A binder for the sporulation peptidase YabG from Eubacteriales had to satisfy several kinds of chemistry at once. The site offered an exposed, tyrosine-rich strand whose backbone needed hydrogen-bond partners, whose rings needed cover, and which ran into a positively charged loop. All structures and binding effects described here were calculated, and none was measured.

Target sequence: MSEIKIGDIVARKSYGYDVFFKVVDISEKDGERILTLKGISYRIEADAPESDLELQPEGKVREYRDRSWREAERTVADRMNDMMYYRYYVPRSRGWRKKAYYRDTSDDKAGRIMKPGKVLHLDGDKDYLGHCIAEYKKLGIEVVGEYVPEREQPAKVIPLLSEHRPDILVLTGHDGFIKGQDSYNSLSSYRTSKYFIEAVKEARRFNSDMDSLVIFAGACQSMYNEIIKAGANFASAPFRDLIHALDPVRVCQKIAFASIDTVLDAEDVINNTITGKTGIGGIQTRGKYREGFPAEPVE

Starting minibinder, 80 residues: SNLDIEVDEDKVENVDDLAAQFVENFYDLQDEYPDIPDEEIVRALNKVFSEYAPKENWSINAFLDDEPEGGLLIIDIIQF

Backbone model:
């Protein structure tokens, strides 16, 4: 019988093997091994006794990763593949004879710059950060990604905001409601929500303007109401549900490509996410897409 | 400030239809409100058409490009 060790991928028997986790720590309480678990597709942190855990063989882990990430990445790729740019040249004045106006095809990119909103993404999970950065790059979104453990995010957010001056800030990692807690209104019932809340408050001390800085914060089962109250435009887990590692990218995608002259309904942003209304909530938010002229000069 | 902007969503099947309705409204507003600057008209149209886009996967932005030989209204549409 193999002993479960740090780095192993496991699933909880009592939850019907629904989520696969990486073991990140092992402790002992009352002669029983208690393992700390982080999801490998969802932004959940949990713990469980070793007796409730079953080691997952490499074949099952590979199948789980393919199913969990292929679907999420396929949805993003489908939107990328369908993204088309059209430009129409229209006379400013209606003339004696109706002048035909025309669209330029995607071939005519000379003479203009398209500038989606810039993202600063703080993540308490290095692997998820790497996946998110890859997706931002596929979308053509400028990103600065920083691995910052959740508890350290409040101290790091202002220096990073000052250095990078993003349009959109993401504060994420892993979270979870602690099993056996009865109070959904207590910060101590959540593993990391207090750090997301504190980081949002610090960001709003730096920039209190909800239009100039858009904030997404949270992870699985996070304390949504307090994150929004702290000043986030979007936050995770209004119903204490799970969110996918890539959900923050999908929030940023919708905002980054919406015109700076547009106010997005929160539902439009939420519907772009992998998880949707059960996992993501927010408020009306101004877009961050800009267009410039002329294009960068040739060197 | 209370501009009469109409979008017929039933007649918008593609980006060309959306652009055509934008253009029609732009000219109609110029005629109806000759004292309102074109920049203000375009700003109002951008707001309405972004809210009214029949496909939630469209983003529209327009602006004025003033050239000595004649000005243009430029309409950019991103279809996701």

The binder's second strand paired with the target's strand from Met84 to Val90. Its first helix lay over target Tyr86, Tyr88 and Val90, while several aspartates met target Arg92 and Arg94. Each mutant was built on and compared with the reference, meaning the best design up to that point.

## Mutant 1

Val23Thr altered a first-helix residue resting against target Val90 and Tyr101, and Ser50Gly a second-helix residue with no lasting contact. Predicted affinity was higher, and this mutant became the reference. Thr23 kept only the Val90 contact, while the Gly50 backbone hydrogen-bonded to target Thr262. Removing a side chain may have let the helix approach more closely, although neither substitution was tested alone.

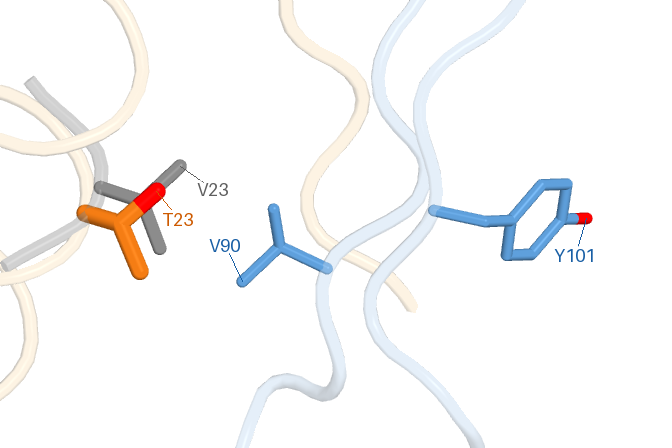
Val23Thr beside target Val90 and Tyr101, with the old side chain gray, the new one orange and target residues blue. These views use one predicted model apiece and draw its polar contacts as dashes; the text goes by what most predictions agree on, which may be fewer bonds.

## Mutant 2

Asn57Glu replaced a loop residue hydrogen-bonded to target Arg79 and Lys254, and Asp65Met a first-strand residue without a steady partner. By the model, the mutant was less likely to bind, and it was dropped. The binder shifted, with Glu57 only grazing target Arg79 and Met65 grazing target Asp261. Losing the asparagine's hydrogen bonds was a plausible cause.

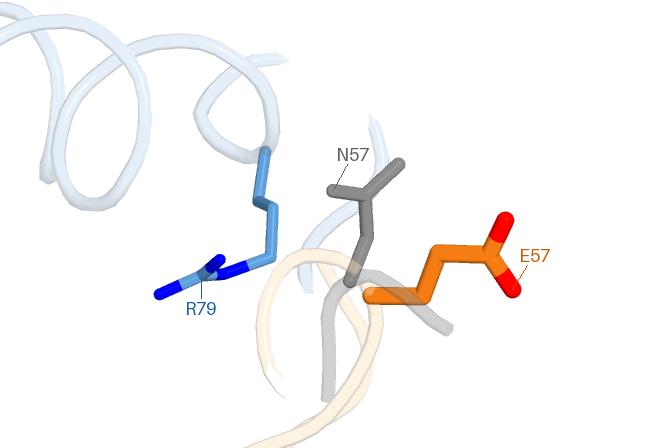
Asn57Glu near target Arg79, with the old binder overlaid on the new pose.

## Mutant 3

Lys55Asp reversed a second-helix charge lying just within reach of target Lys254 and Asp268. Leu73Tyr enlarged a second-strand residue that met target Val90 through both backbone pairing and packing. Predicted affinity was far lower, and neither was kept. The model could not place the binder reliably, so any explanation was tentative: tyrosine may have crowded the paired strands, or aspartate may have repelled Asp268.

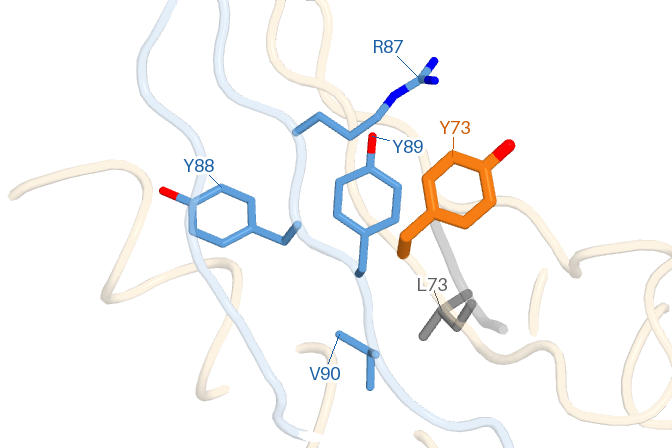
Leu73Tyr superimposed on the earlier design's pose, beside target Arg87, Tyr88, Tyr89 and Val90.

## Mutant 4

Pro54Ala changed a second-helix residue that touched target Leu264 and hydrogen-bonded through its backbone to target Lys254. Ile78Phe changed a second-strand residue lying against target Tyr289. The pair was predicted to boost binding and was carried forward. Ala54 kept only the hydrogen bond, whereas Phe78 reached target Met83, Tyr85 and Phe257 as well as Tyr289. Binder Arg43 and Asn46 also engaged target Asp261. The ring probably filled a hydrophobic patch more fully, though removing proline may also have helped the helix settle.

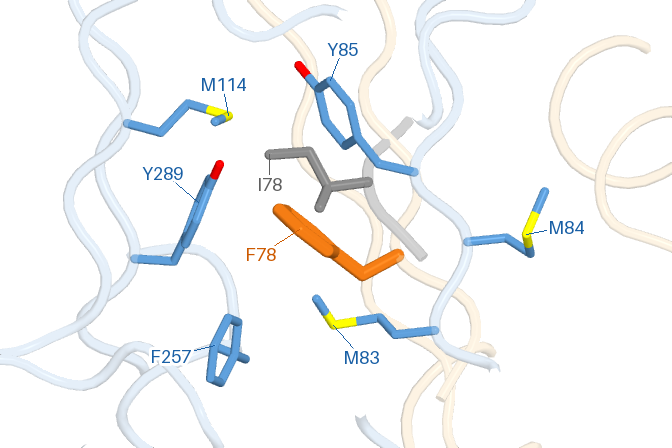
Ile78Phe among target Met83, Met84, Tyr85, Met114, Phe257 and Tyr289.

## Mutant 5

Ala20Met lengthened a first-helix residue with no regular target contact, and Arg43Lys exchanged the second-helix cation lying against target Asp261. Predicted affinity was essentially unchanged, so the reference stood. Met20 found no partner and Lys43 still touched Asp261, suggesting that either long, positive side chain could serve.

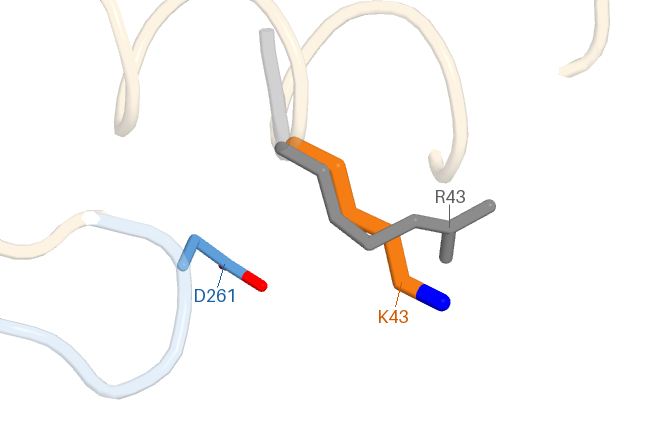
Arg43Lys beside target Asp261.

## Mutant 6

Phe26Arg in the first helix and Leu64Gln in the first strand replaced two hydrophobic residues in contact with target Arg92. Together they were predicted to diminish binding and were discarded. Arg26 hydrogen-bonded to the backbone of target Pro91, but neither new residue held Arg92, which also lost its salt bridge to binder Asp66 and its backbone bond to binder Gly71. Nonpolar support had probably positioned the target arginine for those interactions.

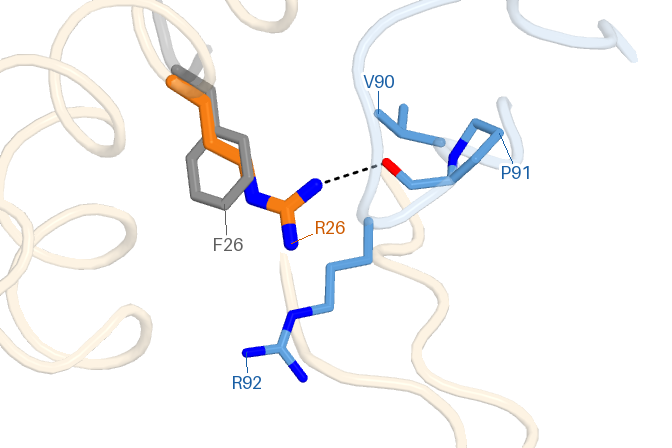
Phe26Arg beside target Val90, Pro91 and Arg92.

## Mutant 7

Asp28Ser changed a first-helix residue salt-bridged to target Arg94. Asn61Asp changed a first-strand residue that hydrogen-bonded to target Ser259 and touched target Tyr289. Predicted affinity was lower, and the reference was retained. Ser28 scarcely reached Arg94, Asp61 had no stable contact, and the second helix let go of target Asp261. Either the missing salt bridge or the loss of the amide, a hydrogen-bond donor, could have been responsible.

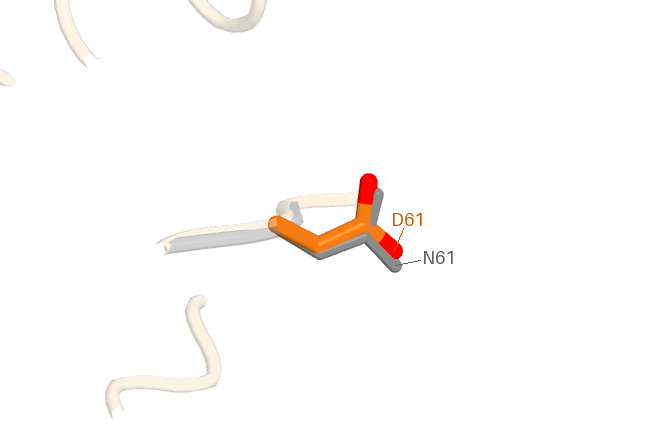
Asn61Asp, with the old binder overlaid on the new pose and no target residue near enough to draw.

## Mutant 8

Arg43Glu reversed the charge beside target Asp261, and Ile77Val shortened a strand residue that paired with target Tyr86 and leaned on target Tyr88. The model rated this mutant less likely to bind, and it was set aside. Val77 preserved both interactions, but Glu43 left Asp261, and binder Ser59 lost its packing against target Phe257. Repulsion between the two carboxylates seemed the likelier explanation.

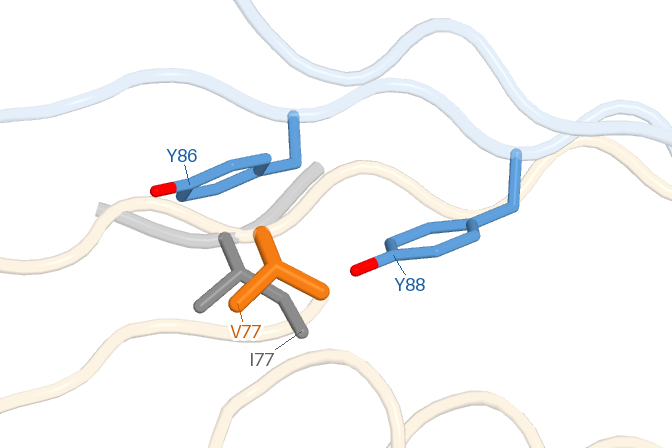
Ile77Val beside target Tyr86 and Tyr88.

## Mutant 9

Arg43His varied the same neighbor of target Asp261, while Asn57Tyr enlarged a loop residue that by now only brushed target Arg79, Lys254 and Asn272. Predicted affinity fell, leaving the reference in place. Tyr57 lay against target Gln253 and hydrogen-bonded to Asn272, but the binder moved, and both His43 and Asn46 lost Asp261. The new loop contacts apparently did not repay what the helix gave up.

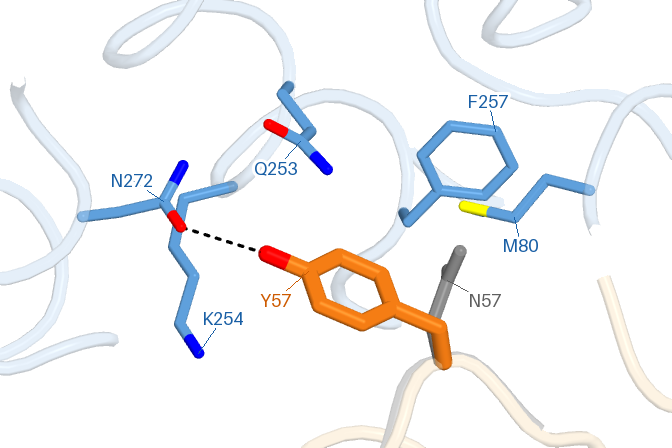
Asn57Tyr near target Gln253, Lys254, Phe257 and Asn272, with the old binder overlaid on the new pose.

## Mutant 10

Asn61Tyr put a ring where the amide had met target Ser259 and Tyr289. Gln79His replaced a strand residue that paired with target Met84 and hydrogen-bonded to target Tyr86. The combination was predicted to diminish binding and was not adopted. Tyr61 merely skimmed target Glu291, His79 kept only the backbone pairing, and the contacts with target Asp261 disappeared. Each substitution removed a hydrogen bond, so both may have contributed.

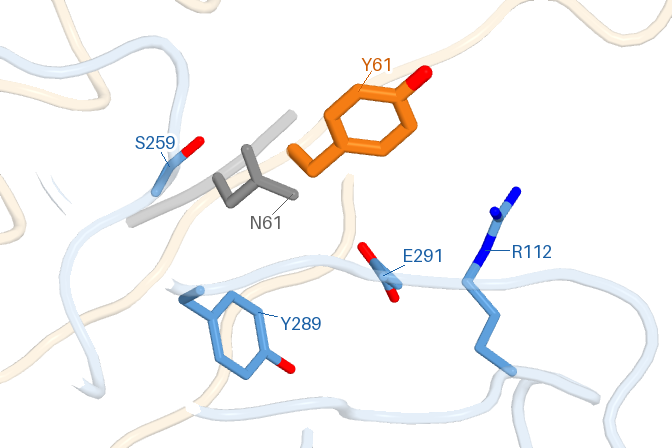
Asn61Tyr among target Arg112, Ser259, Tyr289 and Glu291.

## Mutant 11

Arg43Ile removed the charge facing target Asp261, and Asn61Ser shortened the partner of target Ser259 and Tyr289. This mutant was less likely to bind, by the model, and the reference remained. Ile43 made no lasting contact, Ser61 only grazed target Glu291, and binder Asn46 lost target Asp261 and Thr262. Since acidic, large and small replacements had all lost Ser259, position 61 appeared to need asparagine's particular length and polarity, though none was tested singly.

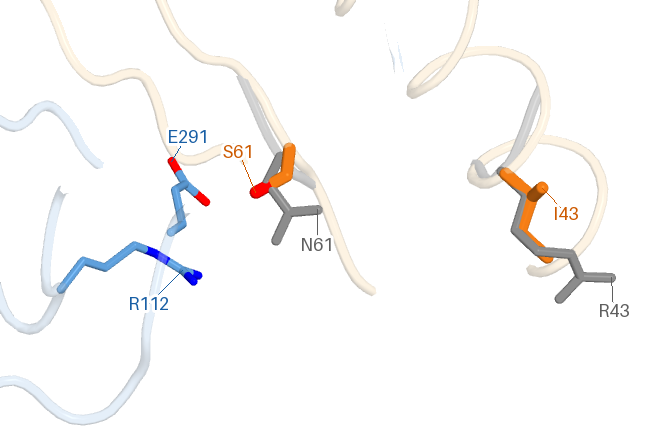
Asn61Ser and Arg43Ile with target Arg112 and Glu291, the old binder overlaid on the new pose.

## Mutant 12

Asp16Leu replaced a first-helix residue hydrogen-bonded to target Tyr88. Ser59Val replaced a first-strand residue that touched target Phe257 and hydrogen-bonded to its backbone. Predicted affinity was lower, and both were dropped. Leu16 lay against target Tyr88 and Tyr102, and Val59 against target Tyr289, while the second helix lost target Asp261. Hydrophobic contact seemed a poor exchange for these hydrogen bonds.

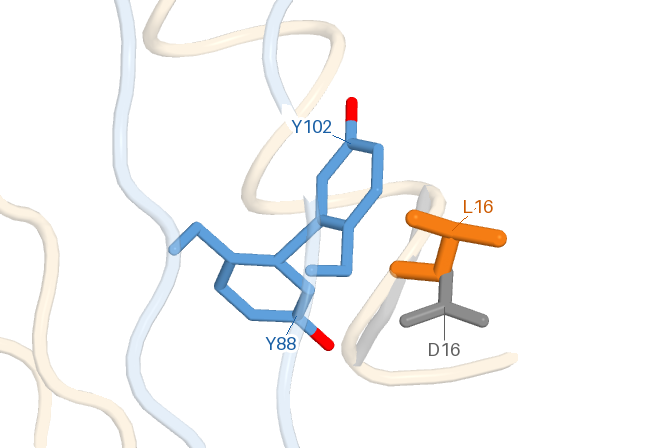
Asp16Leu beside target Tyr88 and Tyr102, with the old binder overlaid on the new pose.

## Mutant 13

Leu64Phe enlarged a residue supporting target Arg92. Asp76Lys reversed a second-strand charge that hydrogen-bonded to target Tyr85 and formed a salt bridge with target Arg87, close to target Glu291. The pair was predicted to diminish binding greatly and was rejected. Phe64 still touched Arg92. Lys76 gained a salt bridge to Glu291 but lost Tyr85 and brought its positive charge against Arg87, probably the main penalty. The contacts with target Asp261 also vanished.

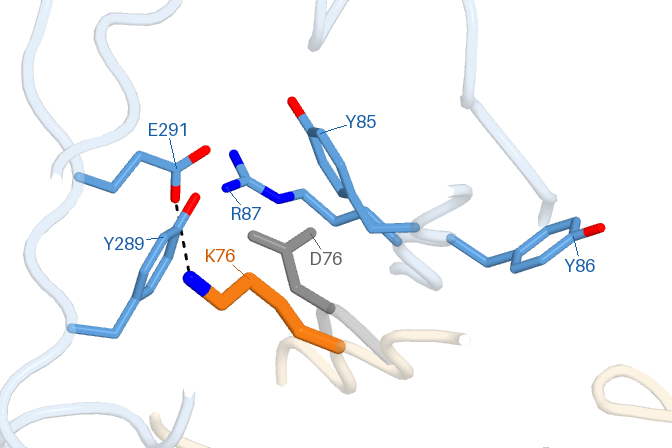
Asp76Lys among target Tyr85, Tyr86, Arg87, Tyr289 and Glu291.

## Mutant 14

Glu51Lys reversed a second-helix charge in faint contact with target Thr262, Val263 and Asp268. Gln79Glu placed an acid at the position bonded to target Met84 and Tyr86. Predicted affinity was far higher, making this the new reference. Lys51 formed a salt bridge with target Asp265, binder Lys55 gained one with Asp268, and binder Phe78 reached target Met114. Glu79 kept both hydrogen bonds. A better charge match to the acidic patch was the likely reason, though the share due to Glu79 could not be separated.

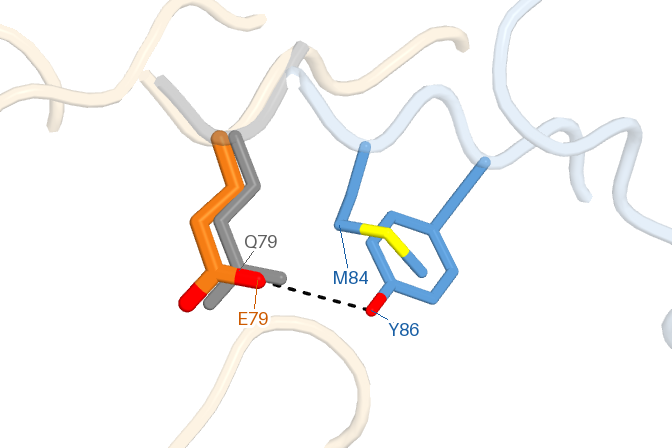
Gln79Glu beside target Met84 and Tyr86.

## Mutant 15

Phe63Tyr added a hydroxyl to a first-strand ring lying against target Glu291. Phe80His changed the terminal residue, which nestled among target Met83, Gln253 and Phe257. By the model, the mutant was far less likely to bind, and it was discarded. Tyr63 hydrogen-bonded to target Arg87, but His80 retained only Phe257, and binder Lys55 lost its salt bridge to target Asp268. Making these rings more polar may have loosened the surrounding packing.

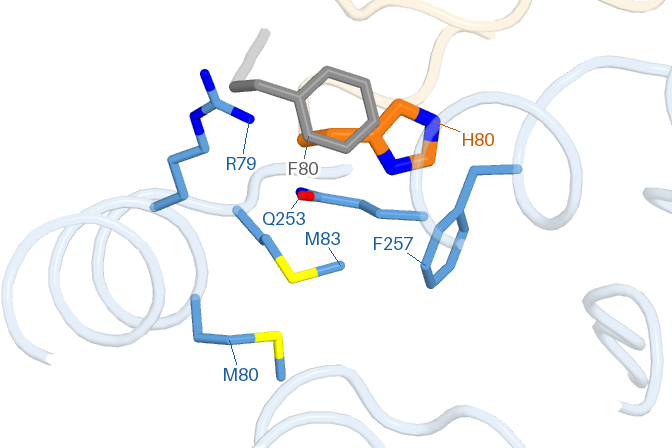
Phe80His among target Arg79, Met80, Met83, Gln253 and Phe257.

## The resulting design

Mutant 14 was the best overall, with a predicted affinity far above that of the start and a confidently modelled interface. It carried Val23Thr, Ser50Gly, Glu51Lys, Pro54Ala, Ile78Phe and Gln79Glu.

Final sequence: SNLDIEVDEDKVENVDDLAAQFTENFYDLQDEYPDIPDEEIVRALNKVFGKYAAKENWSINAFLDDEPEGGLLIIDIFEF

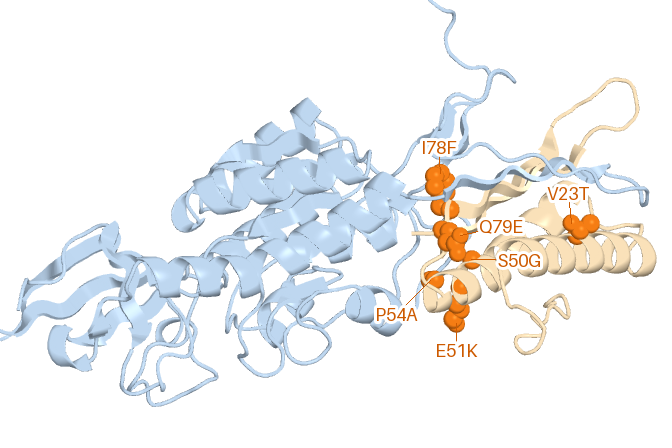
The final complex, with the target pale blue, the binder pale orange and side chains that differ from the start as orange spheres.

The predictions favored a binder whose backbone paired with the target through positions 71, 73, 75, 77 and 79. Because substitutions came in pairs, individual side-chain preferences remained inferences. Along this strand they pointed to leucine at 73, aspartate at 76 opposite target Arg87, glutamate or glutamine at 79 for target Tyr86, and phenylalanines at 78 and 80 over target Met83 and Phe257.

On the second helix, the model favored arginine or lysine at 43 and lysines at 51 and 55, facing target Asp261, Asp265 and Asp268, together with Asn46 and small residues at 50 and 54. Elsewhere it favored keeping Phe63, the hydrogen bonds of Asp16, Asn57, Ser59 and Asn61, hydrophobic residues at 26 and 64 against target Arg92, and acids near target Arg94. The changes to avoid were those that set like charges together, put a bulky ring at 73, made the contacting phenylalanines more polar, or traded established hydrogen bonds for hydrophobic bulk.